# Changes to a nanobody designed against a DUF1499 protein

The target was a DUF1499 domain-containing protein from Nocardioides.

Target sequence: MASRARNEFDVPASPAAVTDAVQRVVHDQGHRPVGQSPDGLQLAFVTKKTAFTWELETSVLITPTPQGSHVTIDLDTQPGRPKALLDGRKNKKAAQRLADEIQAALA

Starting nanobody, numbered sequentially along its chain: EVQLVESGGGLVQPGGSLRLSCVGSGRAFLRFGYGWYRQAPGQEPEFLARISLSGSTDYADSVKGRFTISRDLAKSTVYLQMDYLKPEDTAVYYCNARGVRPSDDAWGQGTQVTVSS

A model of the two together, with the target as the first chain:
Amino acid sequence: MASRARNEFDVPASPAAVTDAVQRVVHDQGHRPVGQSPDGLQLAFVTKKTAFTWELETSVLITPTPQGSHVTIDLDTQPGRPKALLDGRKNKKAAQRLADEIQAALA
Amino acid sequence: EVQLVESGGGLVQPGGSLRLSCVGSGRAFLRFGYGWYRQAPGQEPEFLARISLSGSTDYADSVKGRFTISRDLAKSTVYLQMDYLKPEDTAVYYCNARGVRPSDDAWGQGTQVTVSS
């Protein structure tokens, strides 16, 4: 059960700028887009498998704030992977890496 | 948080069809899975179908081939197409959205489906 992970952070960037940054990270890291909400404030993709991580179903939610944006990253192991590989610690680390990439794309 | 509202229930004859809709509102519609469940009076809730974030589907044997789950991400909506309905399909139908923890799951209030002559 504990394979799902969340990371949240605030940035002084507009929601539109964060959407662009997420799209760039998805493109540059070779992730597979799944879709986005009509308002562009939620994006879904599947992360590229690495030597250390399985493909992860990922949702990024962007919430406007007075100072910019609040970003919520949720991810989980793609369905059909071996259950013995359900490691919430690895998925928390993957969520942190994605948060770092998005913030770097905004810098 | 996401809030879910089901619609499309009603009275239908045996052999008929209905399409249920589950409209999500709020900030987090793109969840790790959406599903449909039903509960008839005096029975335990029954899983019917689910669709994952990546679009993978899974069905209970009791409805496979008759029910189809789908979604329209642009409309924040999940659907259940129900064909060849039988009196045994009579129940309240619920939409569920899976959260990060079980306590984060969202449920609709349900829509009644009645299959009767």

All structures and binding effects described here were computed, and none has been tested by experiment.

## A28G+L30F+S54N

The variant A28G+L30F+S54N was predicted to weaken binding relative to the starting design, which remained the baseline. In the binder's CDR1, L30 had rested against target Q36, Q42 and A44, while A28 only grazed the surface. In CDR2, S54 had hydrogen-bonded to target E57. The variant could not be placed reliably, so crowding by the larger side chains at 30 and 54 was only a possible explanation.

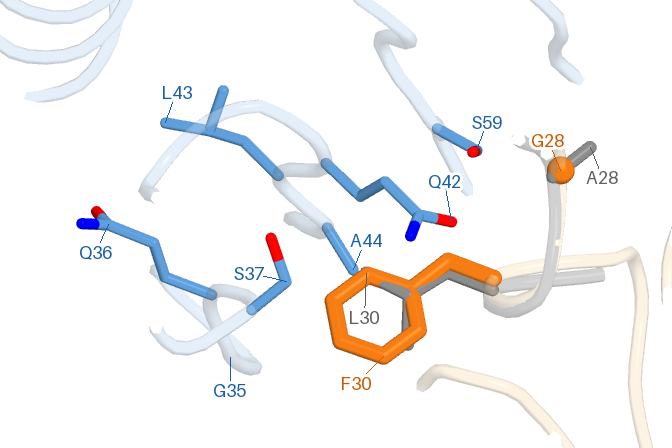
Binder changes L30F and A28G, with old side chains in gray, new in orange, and target residues including Q36, Q42 and A44 in blue. Only one of the repeated predictions is pictured each time, with dashes for its possible hydrogen bonds; some don't hold up in repeat predictions, and the text doesn't count them.

## R27H+L53E+V100E

Predicted binding was greatly reduced by R27H+L53E+V100E. Binder R27 had lain against target L61, binder L53 against target A44, E57 and T58, and V100 of CDR3 against target R4, R6 and D74. No dependable complex emerged. The new glutamates would have brought negative charge toward target E57 and D74, suggesting repulsion where nonpolar side chains had fitted.

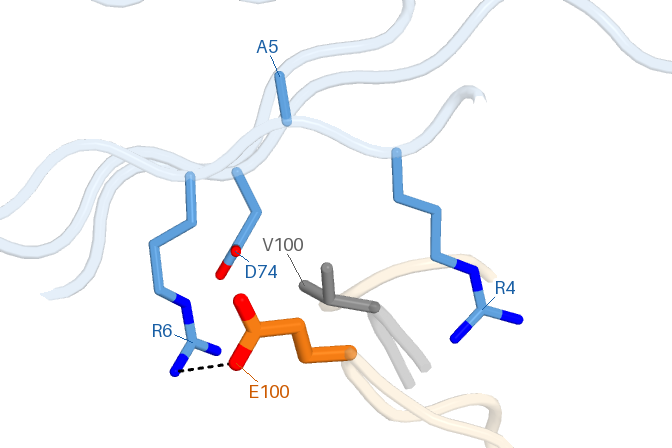
Binder change V100E beside target R4, R6 and D74.

## A28M+L53N

A28M+L53N was predicted to be deleterious, and its position on the target was uncertain. Binder A28 had been peripheral, whereas L53 had covered target A44, E57 and T58. Asparagine is close to leucine in size, but its amide is costly to bury without hydrogen-bond partners, which may have mattered here.

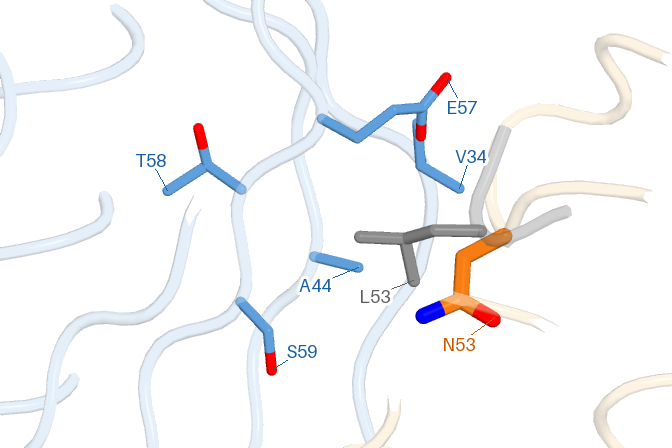
Binder change L53N with target A44, E57 and T58.

## S54G+R98Y

With S54G+R98Y, predicted binding was essentially unchanged, and the baseline was kept. Binder G54 lacked the serine hydroxyl that had bonded to target E57, but made backbone hydrogen bonds with target R32 and E57. R98Y removed a positive charge near target R4 without forming a lasting contact. Elsewhere, binder L30 and L73 gained contact with target S37 and V34, respectively, while binder F29 lost its backbone bond to target Q42. These gains and losses may have canceled.

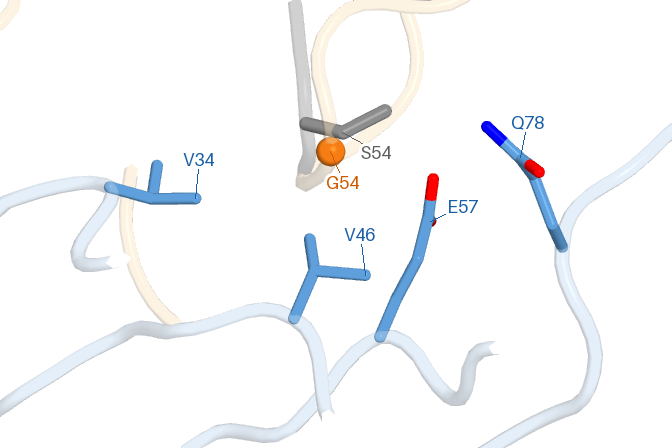
Binder change S54G near target V46, E57 and Q78.

## A28F+F32V+V100P

The combination A28F+F32V+V100P was predicted to be neutral and was not carried forward. Binder F28 reached target L61 and T72. V32 retained the phenylalanine's contacts with target E57, D74, L75 and D76, exchanging R4 for T58. Binder P100 still met target R6 but lost the backbone hydrogen bond to R4. A smaller nonpolar residue at 32 thus seemed tolerable, at least in this company.

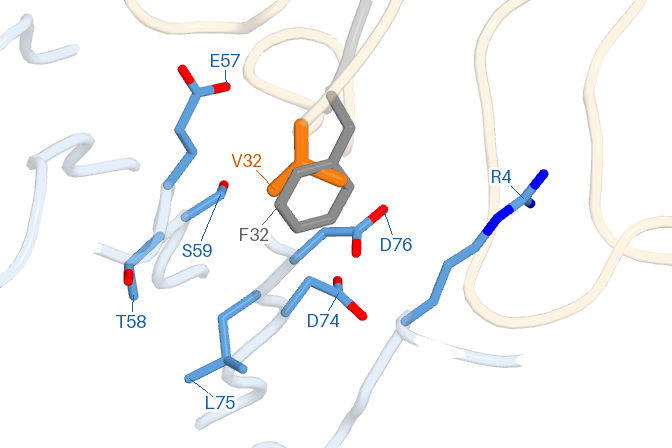
Binder change F32V against target E57, D74, L75 and D76.

## F29I+L30T+S52R

F29I+L30T+S52R reduced predicted binding and left the binder without a reliable placement. Binder F29 and L30 had both made backbone hydrogen bonds to target Q42, and binder S52 had bonded to target E57 beside P79. Threonine may have covered too little of the leucine's site, and arginine, despite a charge complementary to E57, may have been too long.

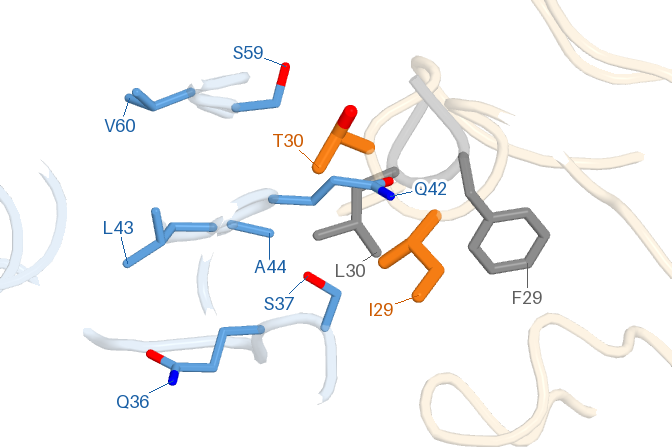
Binder changes L30T and F29I near target Q36, Q42 and A44.

## L53F+R98T

Weaker binding was predicted for L53F+R98T. Removing binder R98 should have eased repulsion from target R4, yet no convincing complex formed in the model. A rigid phenyl ring may have fitted target A44, E57 and T58 less well than the branched leucine, although the changes were not separated.

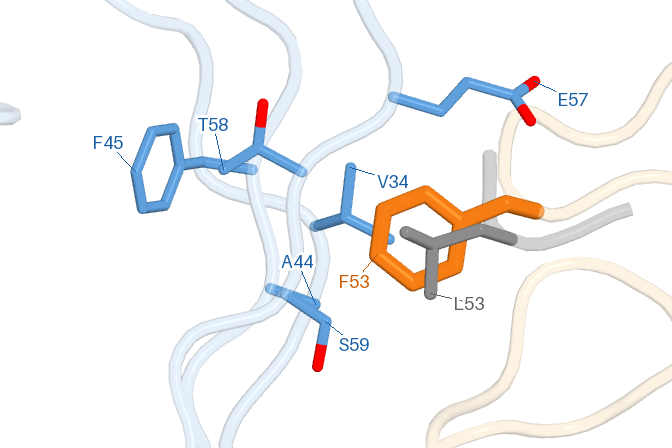
Binder change L53F beside target V34, A44 and E57.

## L30T+R98N+G99W

The changes L30T+R98N+G99W were predicted to weaken binding, and the new contacts could not be established. Binder G99 had formed a backbone hydrogen bond with target R4, close to the like-charged binder R98. Tryptophan could have obstructed that approach, while threonine at binder position 30 offered less nonpolar surface to target Q36, Q42 and A44.

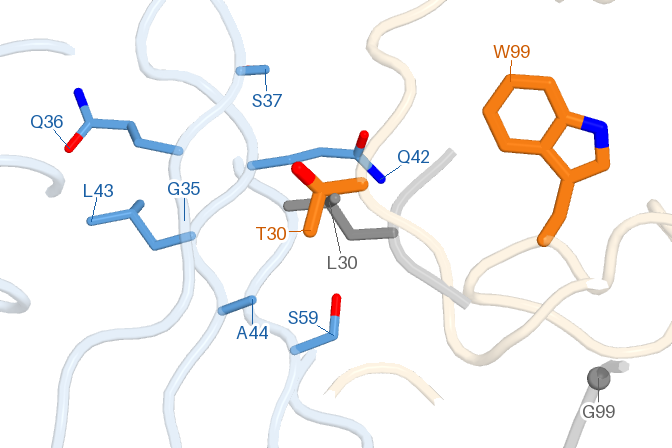
Binder changes L30T and G99W, shown with target Q36, Q42 and A44.

## A28G+L53F

For A28G+L53F, predicted binding was reduced, with no well-defined bound arrangement. Glycine removed a binder methyl group at the fringe of target Q42 and L61. L53F had now fared poorly with different partners, adding to the suspicion that the surface around target A44 and E57 did not suit a ring.

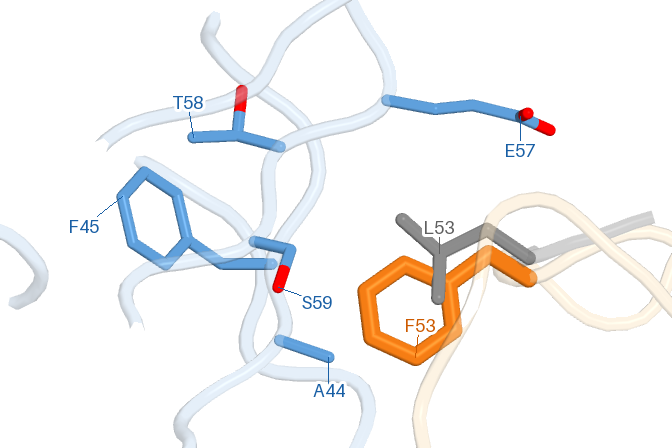
Binder change L53F with target A44, F45 and E57.

## R31S+R101F

R31S+R101F was predicted to strengthen binding and became the baseline. Neither binder arginine had held a persistent contact. Afterward, S31 brushed target Q42 and F101 lay against target R6. Binder D104 also gained a salt bridge to R6, and framework residue L73 met target V34. An aromatic ring can stack on an arginine where another arginine would be repelled, which may have helped, but the benefit could be assigned only to the pair.

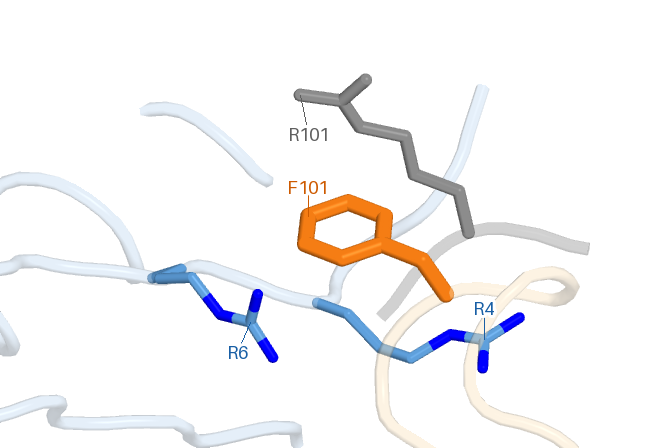
Binder change R101F next to target R4 and R6.

## F32Y+L53T+G99I

Against the new baseline, F32Y+L53T+G99I was predicted to be strongly deleterious. Binder F32 had covered target E57, D74, L75 and D76, with binder L53 on the adjoining patch and G99 bonded to target R4. The variant had no trustworthy placement. Altering contacts in every CDR at once may have left too little to hold it in position.

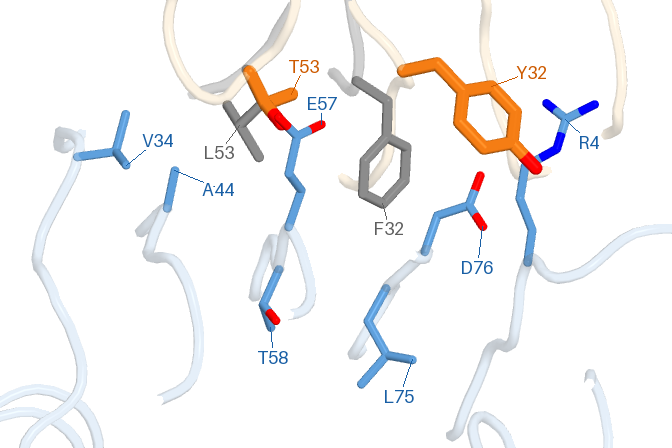
Binder changes F32Y and L53T, overlaid on the baseline pose, with target A44, E57 and D76.

## S52D+L53W

A large reduction in predicted binding followed S52D+L53W. Binder S52 had hydrogen-bonded to target E57, so aspartate would have set one carboxylate beside another. Tryptophan also demanded much more room than binder L53 had occupied at target A44 and T58. Both explanations were inferences, as the modeled complex was unreliable.

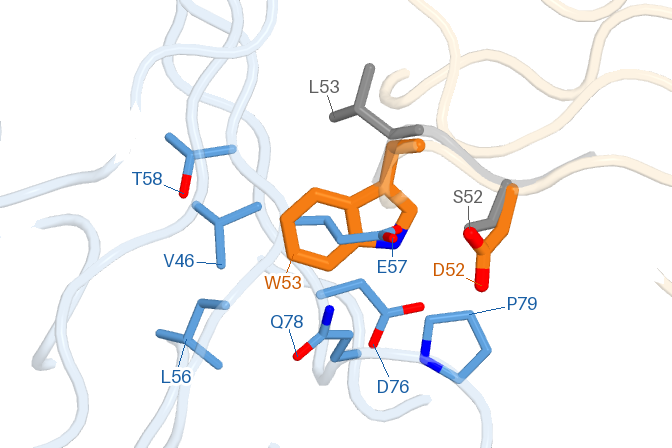
Binder changes L53W and S52D, superimposed on the baseline pose, near target E57, T58 and P79.

## F29L+L53I

F29L+L53I was predicted to weaken binding. Binder L29 touched target S37 in place of the earlier backbone bond to Q42, and binder I53 kept target E57 but lost A44 and T58. In CDR3, F101 and D104 both disengaged from target R6. Isoleucine branches nearer the backbone than leucine, so its narrower footprint suggested that shape mattered at 53 as well as hydrophobicity.

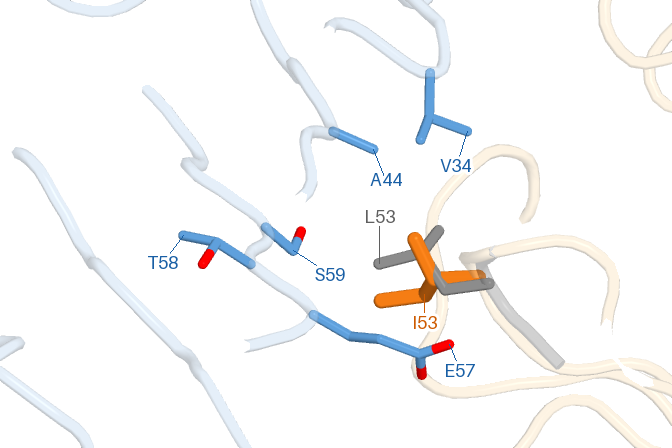
Binder change L53I with target A44, E57 and T58.

## F32W+G99S

Predicted binding fell with F32W+G99S, and the variant's contacts remained unresolved. The indole may have been too large for the site of binder F32 on target E57, D74, L75 and D76. Alternatively, serine may have restricted the backbone geometry that let binder G99 bond to target R4.

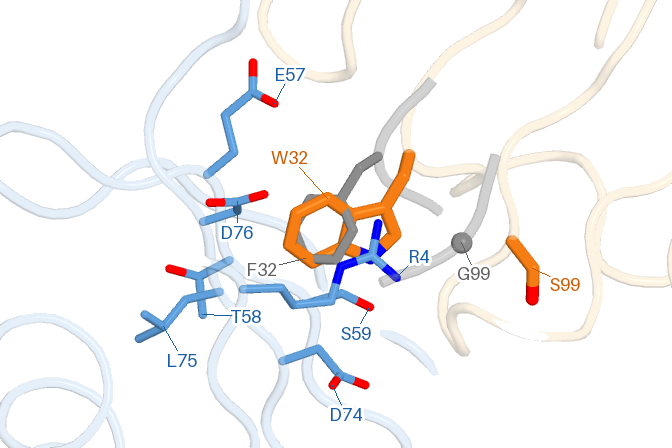
Binder changes F32W and G99S beside target R4, E57 and D74.

## F29M+L53Y+F101Y

The variant F29M+L53Y+F101Y was predicted to weaken binding substantially. In the baseline, these binder positions had engaged target Q42, the patch around A44, and R6, respectively. No credible arrangement replaced those contacts. The result fitted the poor showing of other aromatic residues at 53, though the methionine or the added hydroxyl at 101 could have contributed.

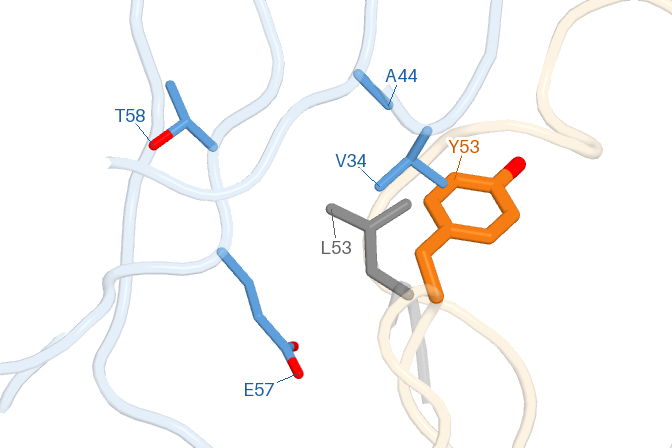
Binder change L53Y near target V34, A44 and E57.

## L30M+S54F

L30M+S54F sharply reduced predicted binding and gave no settled complex. Binder S54 had hydrogen-bonded to target E57 and Q78, and phenylalanine replaced its hydroxyl with a bulky ring unable to do the same. Methionine preserved the nonpolar character of binder L30, but perhaps not its fit against target Q36, Q42 and A44.

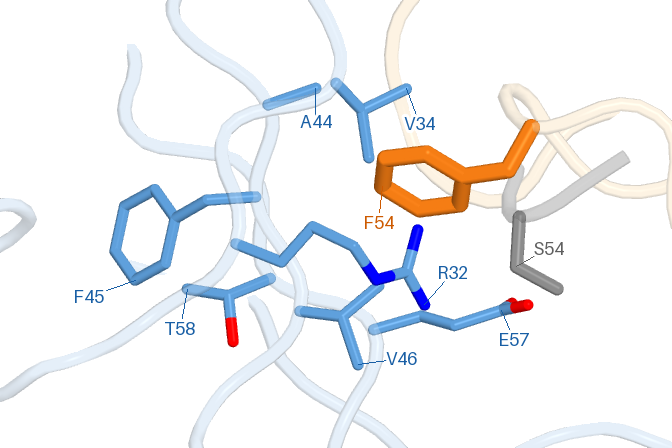
Binder change S54F among target R32, V34, V46 and E57.

## F32Y+G33S+P102T

Predicted binding was greatly improved by F32Y+G33S+P102T, which became the baseline. The binder shifted on the target, and neither Y32 nor S33 held a stable contact. Instead, binder F101 occupied the former site of F32, spanning target E57, T58, S59, D74, L75 and D76. Binder T102 gained a backbone hydrogen bond to target R4, where proline, which lacks an amide hydrogen, had made no lasting contact.

Binder S31 now bonded to target Q42 and S59, and binder S54 to target R32. Binder R98 no longer lay near target R4, while S52 gave up target E57 and P79. The gain probably reflected this rearrangement as a whole. No single change could be credited, and F32Y had earlier been part of a large predicted loss.

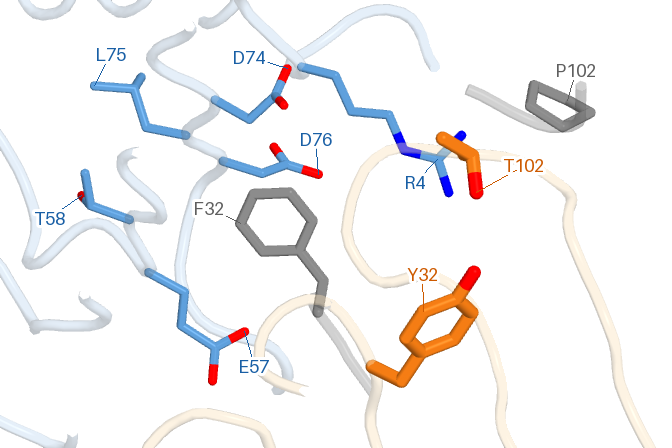
Binder changes F32Y and P102T with target R4, E57, D74 and D76.

## A28F+L30F+S54D

A28F+L30F+S54D was predicted to be highly deleterious, and its bound orientation was unclear. Binder L30 had nestled against target Q36, Q42, L43 and A44, where a ring may not have fitted. Binder S54 had bonded to target R32, E57 and Q78, and aspartate risked repelling E57. The peripheral A28F, previously part of a neutral variant, seemed a less likely cause.

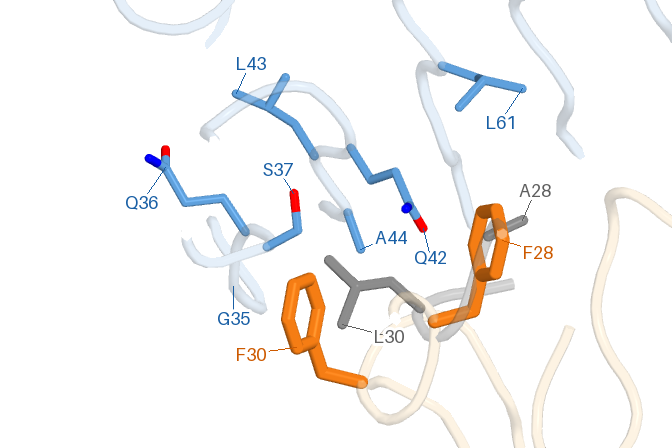
Binder changes L30F and A28F near target Q36, Q42, A44 and L61.

## F29W+V100S

With F29W+V100S, predicted binding was markedly reduced. Binder W29 kept the backbone bond to target Q42, and S100 bonded through the backbone to target R4, which valine had only skimmed. Binder F101 also reached R4, and S52 regained target E57 and P79. However, binder L30 lost its contact with target A44, and binder S31 and S54 lost hydrogen bonds to target Q42 and R32, respectively. Those interactions may have been worth more than their replacements, but the contacts did not readily explain so large a decline.

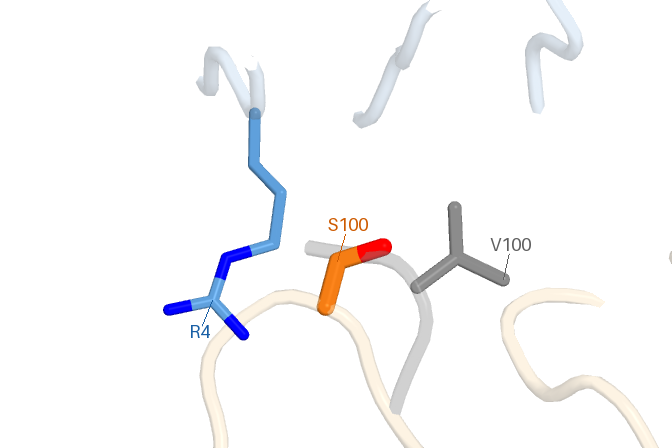
Binder change V100S beside target R4, with the baseline binder laid onto the variant's pose.

## The resulting design and the target's preferences

The best design overall carried R31S+F32Y+G33S+R101F+P102T. Its interface was modeled with confidence, and its predicted binding was greatly improved over the start.

Final nanobody sequence: EVQLVESGGGLVQPGGSLRLSCVGSGRAFLSYSYGWYRQAPGQEPEFLARISLSGSTDYADSVKGRFTISRDLAKSTVYLQMDYLKPEDTAVYYCNARGVFTSDDAWGQGTQVTVSS

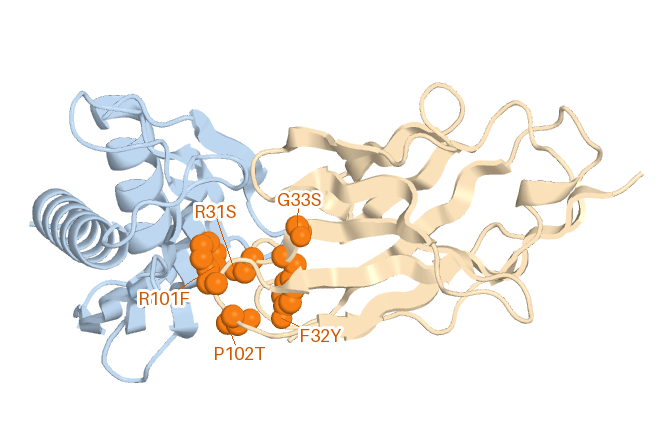
The whole final complex, with the target in pale blue, the binder in pale orange and side chains that differ from the start as orange spheres.

The predictions favored a binder that laid nonpolar side chains across the target's strands. L30 covered target Q36, Q42, L43 and A44, L53 met target A44 and E57, and the F101 ring spanned target E57 to S59 and D74 to D76. Small hydroxyl side chains supplied hydrogen bonds, from binder S31 to target Q42 and S59 and from binder S54 to target E57 and Q78. Backbone bonds tied binder F29 and L30 to target Q42, S54 to target R32 and E57, and T102 to target R4. Binder R27 and L73 added contacts with target L61 and V34, respectively.

The modeled preferences were to keep leucine at binder positions 30 and 53, serine or perhaps glycine at 54, and glycine at 99. Every variant departing from these had reduced predicted binding, although always alongside other changes. Rings at 30, 53 or 54 and acidic side chains near target E57 were therefore the main features to avoid. The predicted gains came in combinations that mostly changed residues with no previous contact, bringing in serine at 31, phenylalanine at 101 and threonine at 102 while leaving both leucines intact.